Designing a nanobody against a Parcubacteria group mRNA interferase

Target, the mRNA interferase: MKKYDIVIANLNPVRGAVKSGIRPCLVVQNNRSNESLMQTVVVIPLTTVSRGTYFAMPITKSKRNGLKESCSLELAQVRAVDRSQIGKTIGNLDESFRTELRQKLVHLFDINDEF

Binder, the starting nanobody: QVQLVESGGGLAQAGGSLRLSCAASGRTSNDIYSAWFRQPPGKEREFVAAGFSSGTGTYYADSVKGRFTISRDNAKNTVYLQMNSLKPEDTAVYYCAAVYESEDSVVDLEEYWGQGTQVTVSS

Backbone model:
């Protein structure tokens, strides 16, 4: 898998409602880490129900991203998952979304705020 | 519509082995995830094992790790649970579940369950 891949993942593999944890997720981990022996992958889930915040990015479906309906990328729900929780790759995030994603991740993590 | 039928249950001795099968019929494409659950007598249904149809991402409950193996034969649309080193506490009705993509969504998933198969392990 590579950065910006959209993958199917199970975020709650032990839950009794089997489908409830399964959803598309965006891989946001750098490719050096993705190609390493590291067992975790940092992902951001996509949902059909937006939280309506600054950190909820609408992603329209496309052939490139593999989504079959518009989704909300929920940046504030970023998490690490085990590689075993990741299934197939369905697509890749369209380049048109990547600048906004980067800017919002900088804000979410307060990377440039020294003062 | 998908129908799941479990088979291969029965009576086993402690330390023995059984292999459960879960055969899917009806629409058999677009399955993405399969799981085994069990319901011990007088207890709630509990997770046993699961995996993606791609063969990646297998996961096991701690109580069965190293003894049970989930696998699949995609050509037969069948998921297996190989149960080794059986213990009396493995006695339960075992259920398979499968998750399929809907035609129009990778988010709106369809979940199906089998009717269950009894496994009894005597000491």
């Amino acid at each position: 898998m590579k950065k910006y891949d959209i993958v199917i993942a199970n975020l709650n593999p032990v839950r009794g409602a089997v489908k409830s944890g399964i959803r598309p997720c965006l891989v946001v981990q750098n490719n050096r880490s993705n190609e390493s022996l590291m067992q975790t992958v940092v992902v951001i889930p996509l949902t059909t129900v937006s939280r309506g915040t600054y950190f909820a990015m609408p992603i329209t479906k496309s052939k490139r991203n593999g989504l079959k309906e518009s989704c909300s990328l929920e940046l504030a729900q970023v998490r690490a998952v085990d590689r075993s929780q990741i299934g197939k790759t369905i697509g890749n995030l369209d380049e048109s979304f990547r600048t906004e994603l980067r800017q919002k991740l900088v804000h979410l993590f307060d990377i440039n705020d020294e003062f | 519509q998908v129908q799941l039928v479990e088979s291969g249950g029965g009576l086993a001795q402690a330390g023995g082995s059984l292999r459960l099968s879960c055969a899917a019929s009806g629409r058999t494409s677009n399955d993405i995830y399969s799981a085994w659950f069990r319901q011990p007598p007088g207890k709630e249904r509990e997770f046993v094992a699961a995996g993606f149809s791609s063969g990646t991402g297998t996961y096991y409950a701690d109580s069965v790790k190293g003894r049970f193996t989930i696998s699949r034969d995609n050509a037969k649309n069948t998921v297996y649970l190989q149960m080794n080193s059986l213990k009396p506490e493995d006695t339960a009705v075992y259920y398979c579940a499968a998750v399929y993509e809907s035609e129009d969504s990778v988010v709106d998933l369809e979940e199906y369950w089998g009717q269950g198969t009894q496994v009894t392990v005597s000491s």

The site includes a stretch of the target from Asn10 to Pro24, along with Thr48, Lys68, Glu69 and a segment from Gln85 to Ile90. The nanobody's CDR1 and framework gather around target Val18, CDR2 lies against target Asn10, Pro13 and Gln85 to Gly87, and CDR3 reaches from target Val18 across Pro24 to Lys68 and Glu69.

Structures and outcomes alike are computed: each verdict comes from a model's assessment of the predicted interface, not from an assay. Every edit is to the binder, and each mutant is built from and compared with the incumbent, the best design so far. Numbering is sequential along each chain and follows no antibody scheme.

Mutant 1. Binder Tyr33 in CDR1 hydrogen-bonds to target Asn10 and packs against Asn10, Val18 and Ile22. What does Tyr33 to Val do? Prediction: The edit is predicted to destabilize the complex, so the starting design stays. The model finds no reliable pose. Valine has no hydroxyl and is probably too short to span the surface that the ring covers.

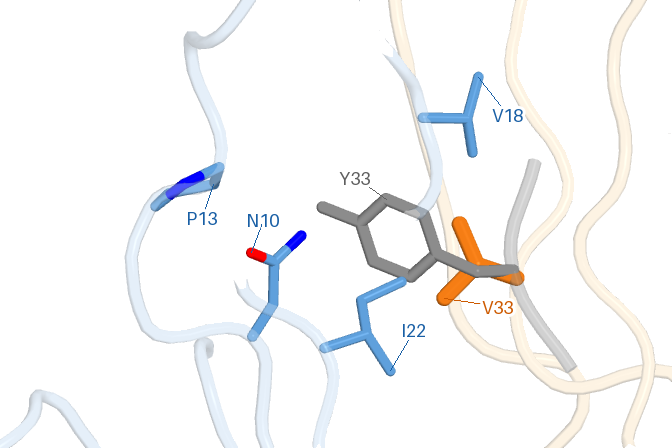
Tyr33 to Val near target Asn10, Pro13, Val18 and Ile22, with the old side chain gray, the new one orange and target residues blue. Each close-up shows one of several predicted models, with close polar atoms joined by dashes; only those that persist from model to model count as bonds in the text.

Mutant 2. In CDR2, Ser54 has no steady partner and Thr58 grazes target Ser84; in CDR3, Val106 rests against target Pro24, Lys68 and Ile90. How do Ser54 to Leu, Thr58 to Asp and Val106 to Thr fare together? Prediction: Predicted binding is improved, and all three edits carry forward. Leu54 packs against target Lys88 and pairs with its backbone, while Asp58 stays peripheral. Thr106 touches target Pro24 and Leu67 and hydrogen-bonds to Glu69 and the Lys68 backbone. Binder Thr56 also gains a bond to the backbone of target Arg83. The added hydrogen bonds may explain the gain, but no edit is isolated.

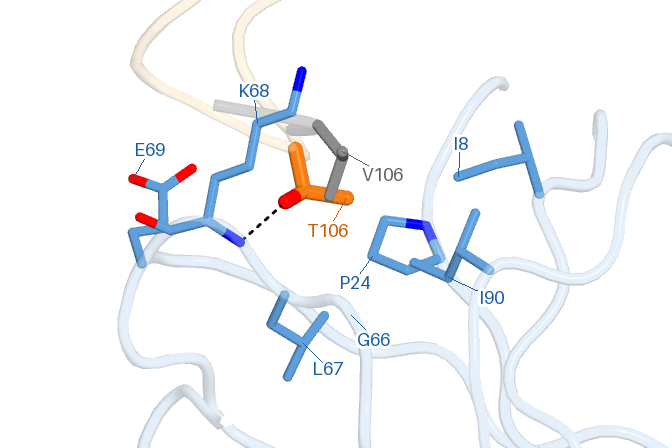
Val106 to Thr among target Pro24, Leu67, Lys68, Glu69 and Ile90.

Mutant 3. Leu54 lies along target Lys88, Gly57 in CDR2 skims target Ser84, and Val107 in CDR3 contacts target Pro24, Thr48 and Glu69. What follows from Leu54 to Asp, Gly57 to Arg and Val107 to Leu? Prediction: This mutant is less likely to bind, by the model, and is dropped. Asp54 still bonds to target Lys88, Arg57 bonds to target Gln39, and Leu107 adds target Arg23 and Thr47. Losing the backbone pairing with Lys88 and the bond from binder Thr56 to target Arg83 may outweigh these additions.

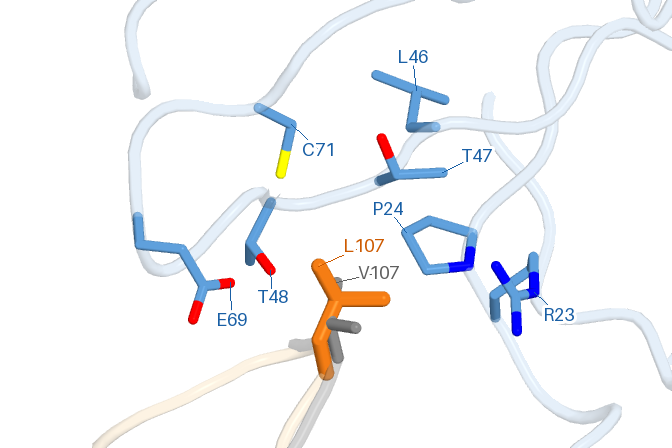
Val107 to Leu beside target Arg23, Pro24, Thr47 and Thr48.

Mutant 4. Phe52 in CDR2 covers target Ile8 to Asn10, Ile22 and Gln85 to Gly87. Asp58 brushes target Ser84, and Ser105 in CDR3 hydrogen-bonds to target Glu69. What happens with Phe52 to Leu, Asp58 to Tyr and Ser105 to His? Prediction: The set is predicted to be strongly deleterious, and the incumbent stands. The binder cannot be placed with confidence. Removing the broad aromatic ring is a plausible cause, though the other edits may contribute.

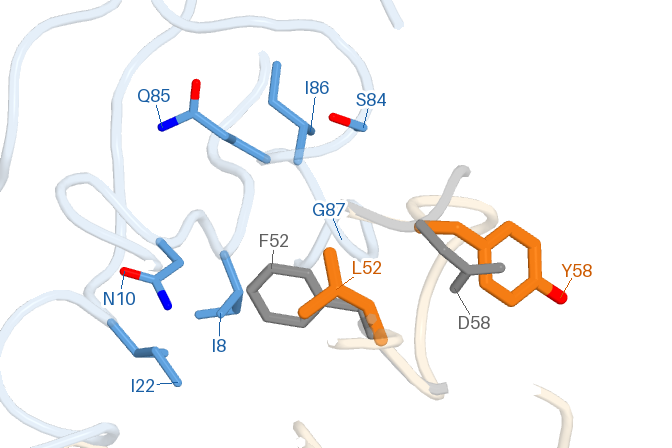
Phe52 to Leu and Asp58 to Tyr, laid onto the earlier design's pose, near target Asn10, Ile22, Ser84 and Ile86.

Mutant 5. Phe52 spans that same patch, and Leu54 pairs with the backbone of target Lys88. What is the effect of Phe52 to Ile with Leu54 to Phe? Prediction: Predicted binding is greatly reduced, and neither edit is kept. Ile52 loses target Ile8, Ala9 and Ile22, and Phe54 hardly reaches Lys88. A branched side chain seems a poor substitute for the flat ring, and a ring two positions along does not compensate.

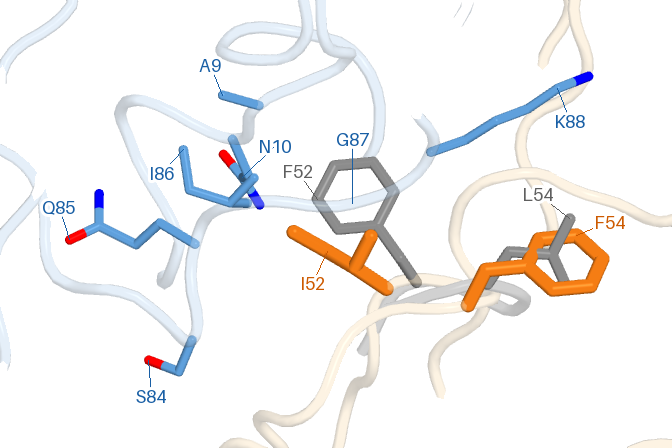
Phe52 to Ile and Leu54 to Phe with target Ala9, Asn10 and Ser84 to Lys88.

Mutant 6. In CDR2, Thr56 bonds to the backbone of target Arg83 and Tyr59 rests on target Pro13; Ser105 bonds to target Glu69. How does the complex respond to Thr56 to Ala, Tyr59 to Phe and Ser105 to Arg? Prediction: The edits are predicted to destabilize it and are discarded. Phe59 keeps Pro13, Ala56 touches target Ser84, and Arg105 lies against Glu69 without forming a salt bridge. The lost hydrogen bonds are the likely cost.

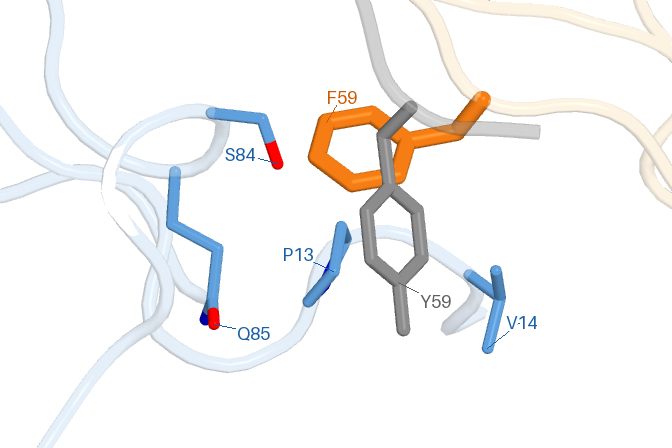
Tyr59 to Phe near target Pro13, Val14, Ser84 and Gln85.

Mutant 7. Phe52 sits against target Asn10 and Ile86, among others. In CDR3, the Ser102 backbone bonds to target Lys68, and Asp108 just reaches target Glu69. What do Phe52 to Tyr, Ser102 to Pro and Asp108 to Glu bring? Prediction: By the model, the mutant is far less likely to bind, so the incumbent remains. Its pose is uncertain. The added hydroxyl might crowd a snug site, or proline might bend CDR3 away from Lys68.

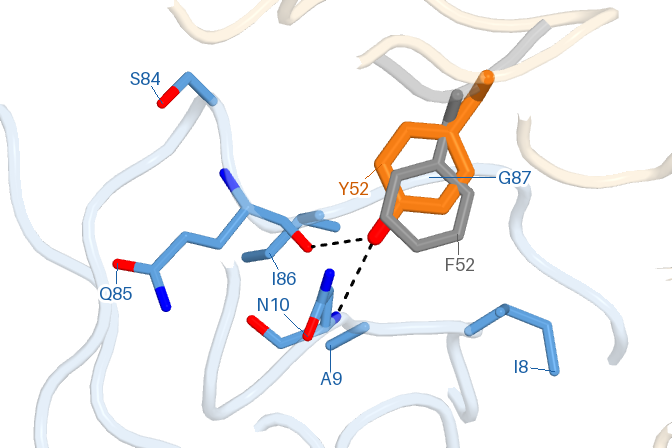
Phe52 to Tyr amid target Ile8 to Asn10 and Ser84 to Gly87.

Mutant 8. In CDR3, Glu101 forms salt bridges with target Lys68 and Lys88, Asp108 grazes target Glu69, and Glu111 hydrogen-bonds to the backbone of target Val18 and Lys19. What comes of Glu101 to Leu, Asp108 to Gly and Glu111 to Thr? Prediction: A large destabilization is predicted, and the edits are rejected. No dependable pose emerges. Threonine may be too short to reach the backbone that Glu111 holds, but with three acidic side chains removed together the cause is open.

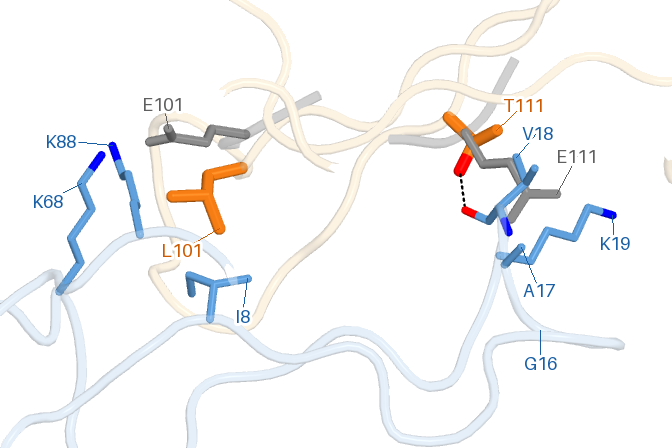
Glu111 to Thr and Glu101 to Leu with target Val18, Lys19, Lys68 and Lys88.

Mutant 9. Tyr33 meets target Asn10, Val18 and Ile22, Tyr59 meets target Pro13, and Val107 meets target Pro24, Thr48 and Glu69. Where do Tyr33 to Ile, Tyr59 to Ser and Val107 to Leu lead? Prediction: Predicted binding is sharply reduced, leaving the incumbent in place. The model does not settle on an arrangement. Giving up both tyrosine rings probably strips packing from the target stretch between Asn10 and Ile22.

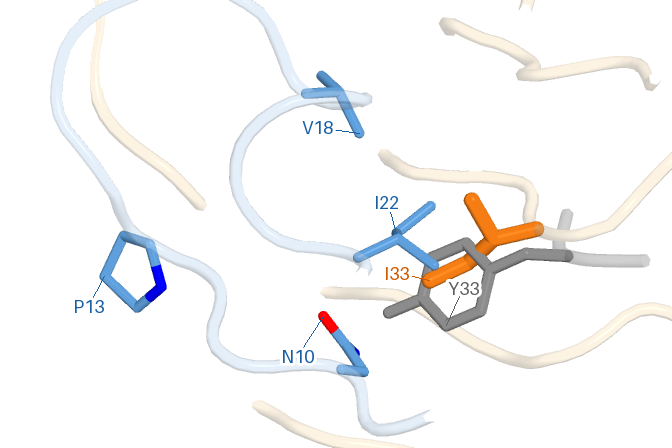
Tyr33 to Ile facing target Asn10, Pro13, Val18 and Ile22.

Mutant 10. Tyr33 and Ser105 hydrogen-bond to target Asn10 and Glu69, respectively. What about Tyr33 to Leu with Ser105 to Asn? Prediction: The pair is predicted to be highly deleterious and is set aside. There is no trustworthy pose to inspect. Asn105 may share the blame, but mutants carrying Val, Ile or Leu at position 33 all lose ground, suggesting that hydrophobicity alone cannot replace tyrosine.

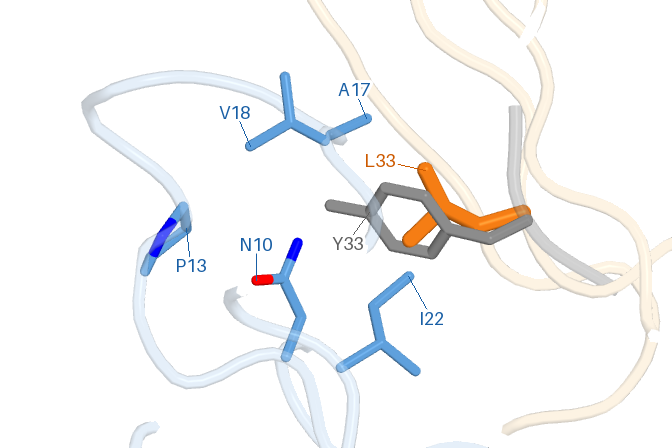
Tyr33 to Leu near target Asn10, Ala17, Val18 and Ile22.

Mutant 11. Asn30 in CDR1 has no lasting contact, Leu54 pairs with target Lys88, and Val107 touches target Pro24 and Thr48 while its backbone bonds to Glu69. How do Asn30 to Ser, Leu54 to Ser and Val107 to Phe perform? Prediction: They are predicted to stabilize the complex, and this mutant becomes the incumbent. Phe107 packs against target Pro24, Leu46, Thr47, Thr48, Glu69 and Cys71. Ser54 bonds to the Lys88 backbone, and Ser30 stays off the interface. The ring plausibly fills space that valine leaves empty, though this mutant alone cannot assign credit.

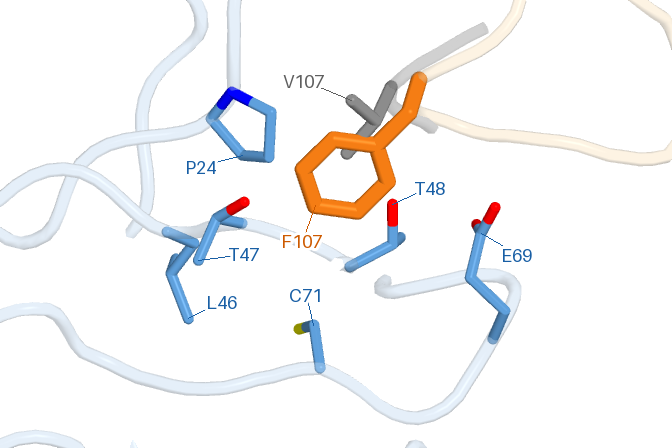
Val107 to Phe among target Pro24, Leu46, Thr47, Thr48, Glu69 and Cys71.

Mutant 12. In the incumbent, Glu101 makes a salt bridge with target Lys88. What does Glu101 to Ser do by itself? Prediction: The edit is predicted to be beneficial and is kept. Ser101 has no steady partner on the target, so the contacts do not explain the gain. In general, an exposed salt bridge can be worth little, because pairing charges costs hydration and side-chain freedom.

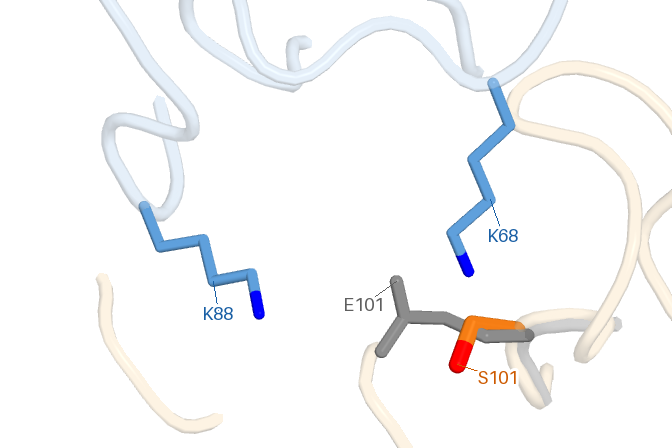
Glu101 to Ser beside target Lys68 and Lys88.

Mutant 13. Gly57 skims target Ser84, while Glu111 lies against target Val18 and Lys19 and bonds to their backbone. What results from Gly57 to Leu and Glu111 to Phe? Prediction: The model makes this mutant much less likely to bind, and it is not retained. Its placement is unreliable. A phenyl ring cannot reproduce the carboxylate's hydrogen bonds, and leucine may strain CDR2 where glycine fits; either could be responsible.

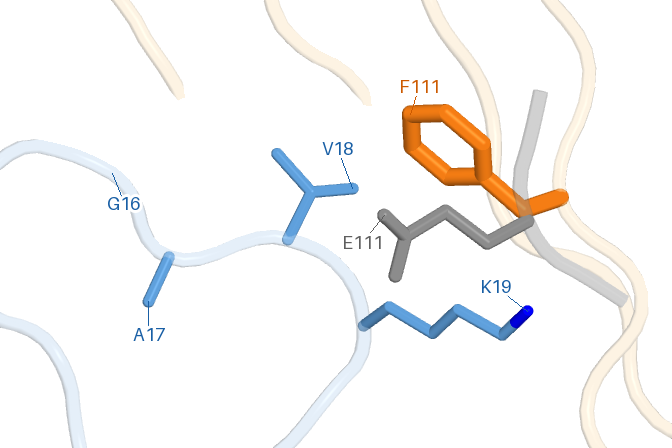
Glu111 to Phe next to target Gly16, Ala17, Val18 and Lys19.

Mutant 14. Phe107 now contacts target Arg23, Pro24, Leu46 to Thr48, Glu69 and Cys71. What is the effect of Phe107 to Val alone? Prediction: Predicted binding is greatly reduced, so Phe107 stays. Valine keeps only target Pro24 and Thr48, and binder Phe52 loses target Ile22. This single edit isolates the value of the ring and supports the idea that it fills a pocket.

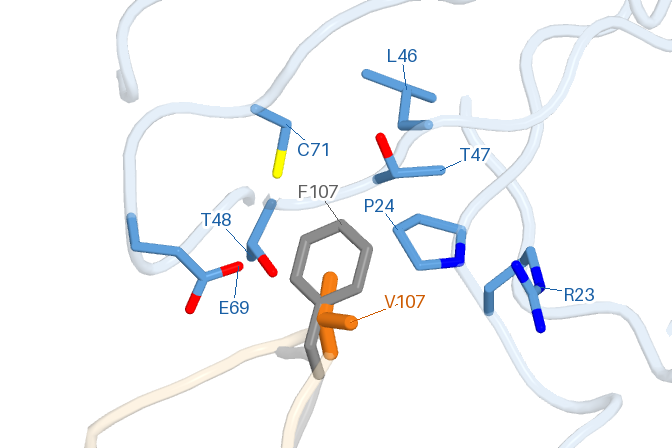
Phe107 to Val with target Arg23, Pro24, Leu46, Thr48 and Cys71.

Mutant 15. Ser54 bonds to the backbone of target Lys88, and Thr56 now only brushes target Arg83 and Ile86. How do Ser54 to Gln and Thr56 to Gln fare? Prediction: The mutant is more likely to bind, by the model, and takes over as incumbent. Gln54 pairs backbone to backbone with target Lys88. Gln56 does likewise with target Ile86 and packs against Met1, Arg83 and Ile86. Together they appear to seat CDR2 more closely along this segment, though their shares are unknown.

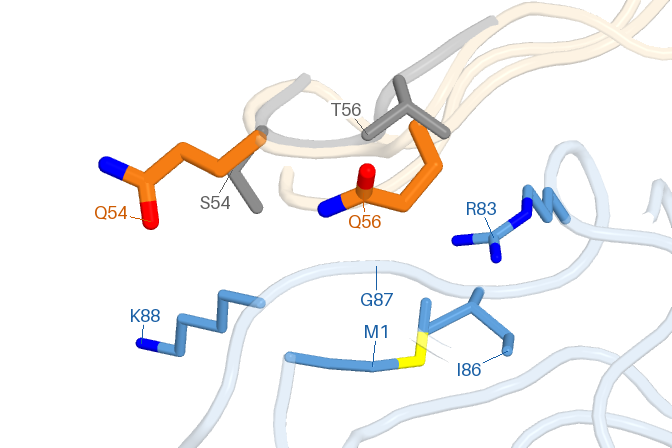
Thr56 to Gln and Ser54 to Gln along target Met1, Arg83 and Ile86 to Lys88.

Mutant 16. Thr106 touches target Pro24 and hydrogen-bonds to Glu69 and the Lys68 backbone. What follows from Thr106 to Glu? Prediction: The edit is predicted to be roughly neutral, and the incumbent keeps threonine. Glu106 retains Pro24 and the Lys68 bond, loses the bonds to Glu69, and adds packing against target Ile8, Leu67, Lys68 and Ile90. The gains and losses seem to cancel.

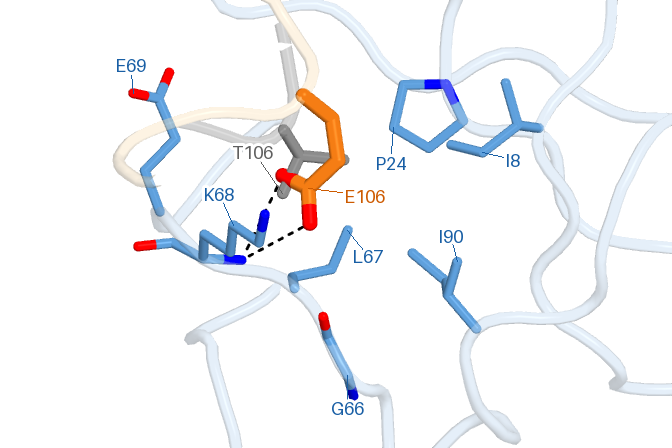
Thr106 to Glu among target Ile8, Pro24, Leu67, Lys68, Glu69 and Ile90.

Mutant 17. In CDR2, Gly55 grazes target Ile86 and Gly87, and Gly57 grazes target Ser84; Glu111 holds target Ala17 to Lys19. What do Gly55 to Tyr, Gly57 to Tyr and Glu111 to Val produce? Prediction: They are predicted to destabilize the complex severely, and none is adopted. The model offers no convincing pose. Valine cannot make the glutamate's side-chain hydrogen bonds, a likely cost, although two bulky rings could also distort CDR2.

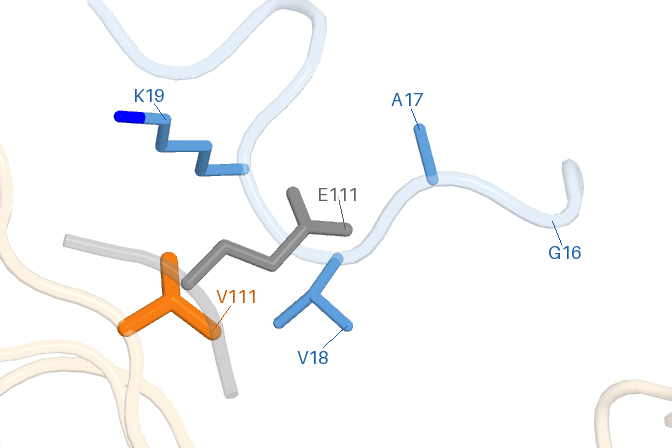
Glu111 to Val beside target Gly16, Ala17, Val18 and Lys19.

Mutant 18. Gln56 contacts target Met1, Arg83 and Ile86, Val99 in CDR3 contacts target Val18, Lys19 and Ile22, and Phe107 occupies the pocket by target Pro24. What happens with Gln56 to Arg, Val99 to Gln and Phe107 to Trp? Prediction: A strongly deleterious effect is predicted, and the incumbent holds. The pose is too uncertain to read. Tryptophan may overfill the pocket, glutamine may bury a polar group, or arginine may be repelled by target Arg83.

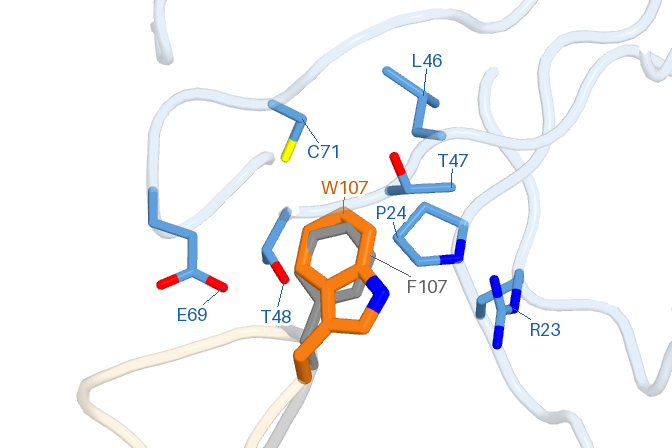
Phe107 to Trp near target Arg23, Pro24, Leu46, Thr48 and Cys71.

Mutant 19. Tyr33 bonds to target Asn10, the backbone of Glu103 in CDR3 bonds to target Lys68, and Thr106 bonds to target Lys68 and Glu69. What comes of Tyr33 to Phe, Glu103 to Tyr and Thr106 to Ala? Prediction: Predicted binding is reduced, and the edits are left behind. Phe33 keeps its packing without the hydrogen bond, Tyr103 scarcely meets Lys68, and Ala106 touches target Ile22 to Pro24. Binder Ser102 and Ser105 also lose their bonds. A new salt bridge from binder Asp104 to target Lys88 apparently cannot make up for this lost network.

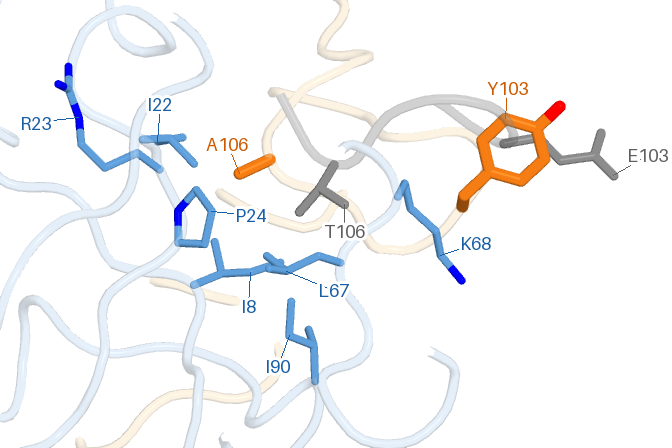
Thr106 to Ala and Glu103 to Tyr with target Ile22, Arg23, Pro24 and Lys68.

The best design overall is mutant 15: QVQLVESGGGLAQAGGSLRLSCAASGRTSSDIYSAWFRQPPGKEREFVAAGFSQGQGDYYADSVKGRFTISRDNAKNTVYLQMNSLKPEDTAVYYCAAVYSSEDSTFDLEEYWGQGTQVTVSS

It differs from the start by Asn30 to Ser, Ser54 to Gln, Thr56 to Gln, Thr58 to Asp, Glu101 to Ser, Val106 to Thr and Val107 to Phe. Its predicted binding is greatly improved over the start, and its interface is modelled with confidence.

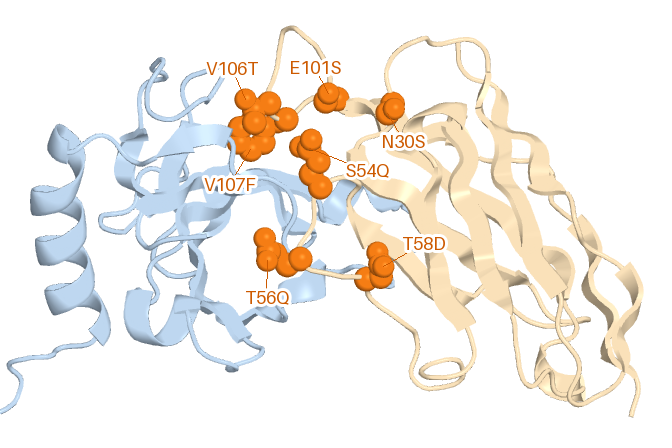
The whole final complex, with the target pale blue, the binder pale orange and side chains that differ from the start as orange spheres.

Against this target, the predictions favor aromatic side chains at three binder positions: Phe107 in the pocket by target Pro24, Leu46 and Cys71; Tyr33 across target Asn10, Val18 and Ile22; and Phe52 between target Ile8 to Asn10 and Gln85 to Gly87. Single edits support the first two, while the case for Phe52 rests on combined edits.

They also favor hydrogen bonds to the target's backbone: from binder Glu111 to target Val18 and Lys19, from binder Gln54 and Gln56 to target Lys88 and Ile86, and from Thr or Glu at binder position 106 to target Lys68. Binder Ser105 supplies a small polar partner for target Glu69, and serine is preferred at binder position 101 despite the salt bridge that glutamate offers.

The predictions argue against aliphatic residues at binder position 33 and a return to valine at 107. With less certainty, since the edits come in groups, they disfavor replacing binder Phe52, Ser105 or Glu111, adding bulk at Gly57, and putting Leu or Trp at 107.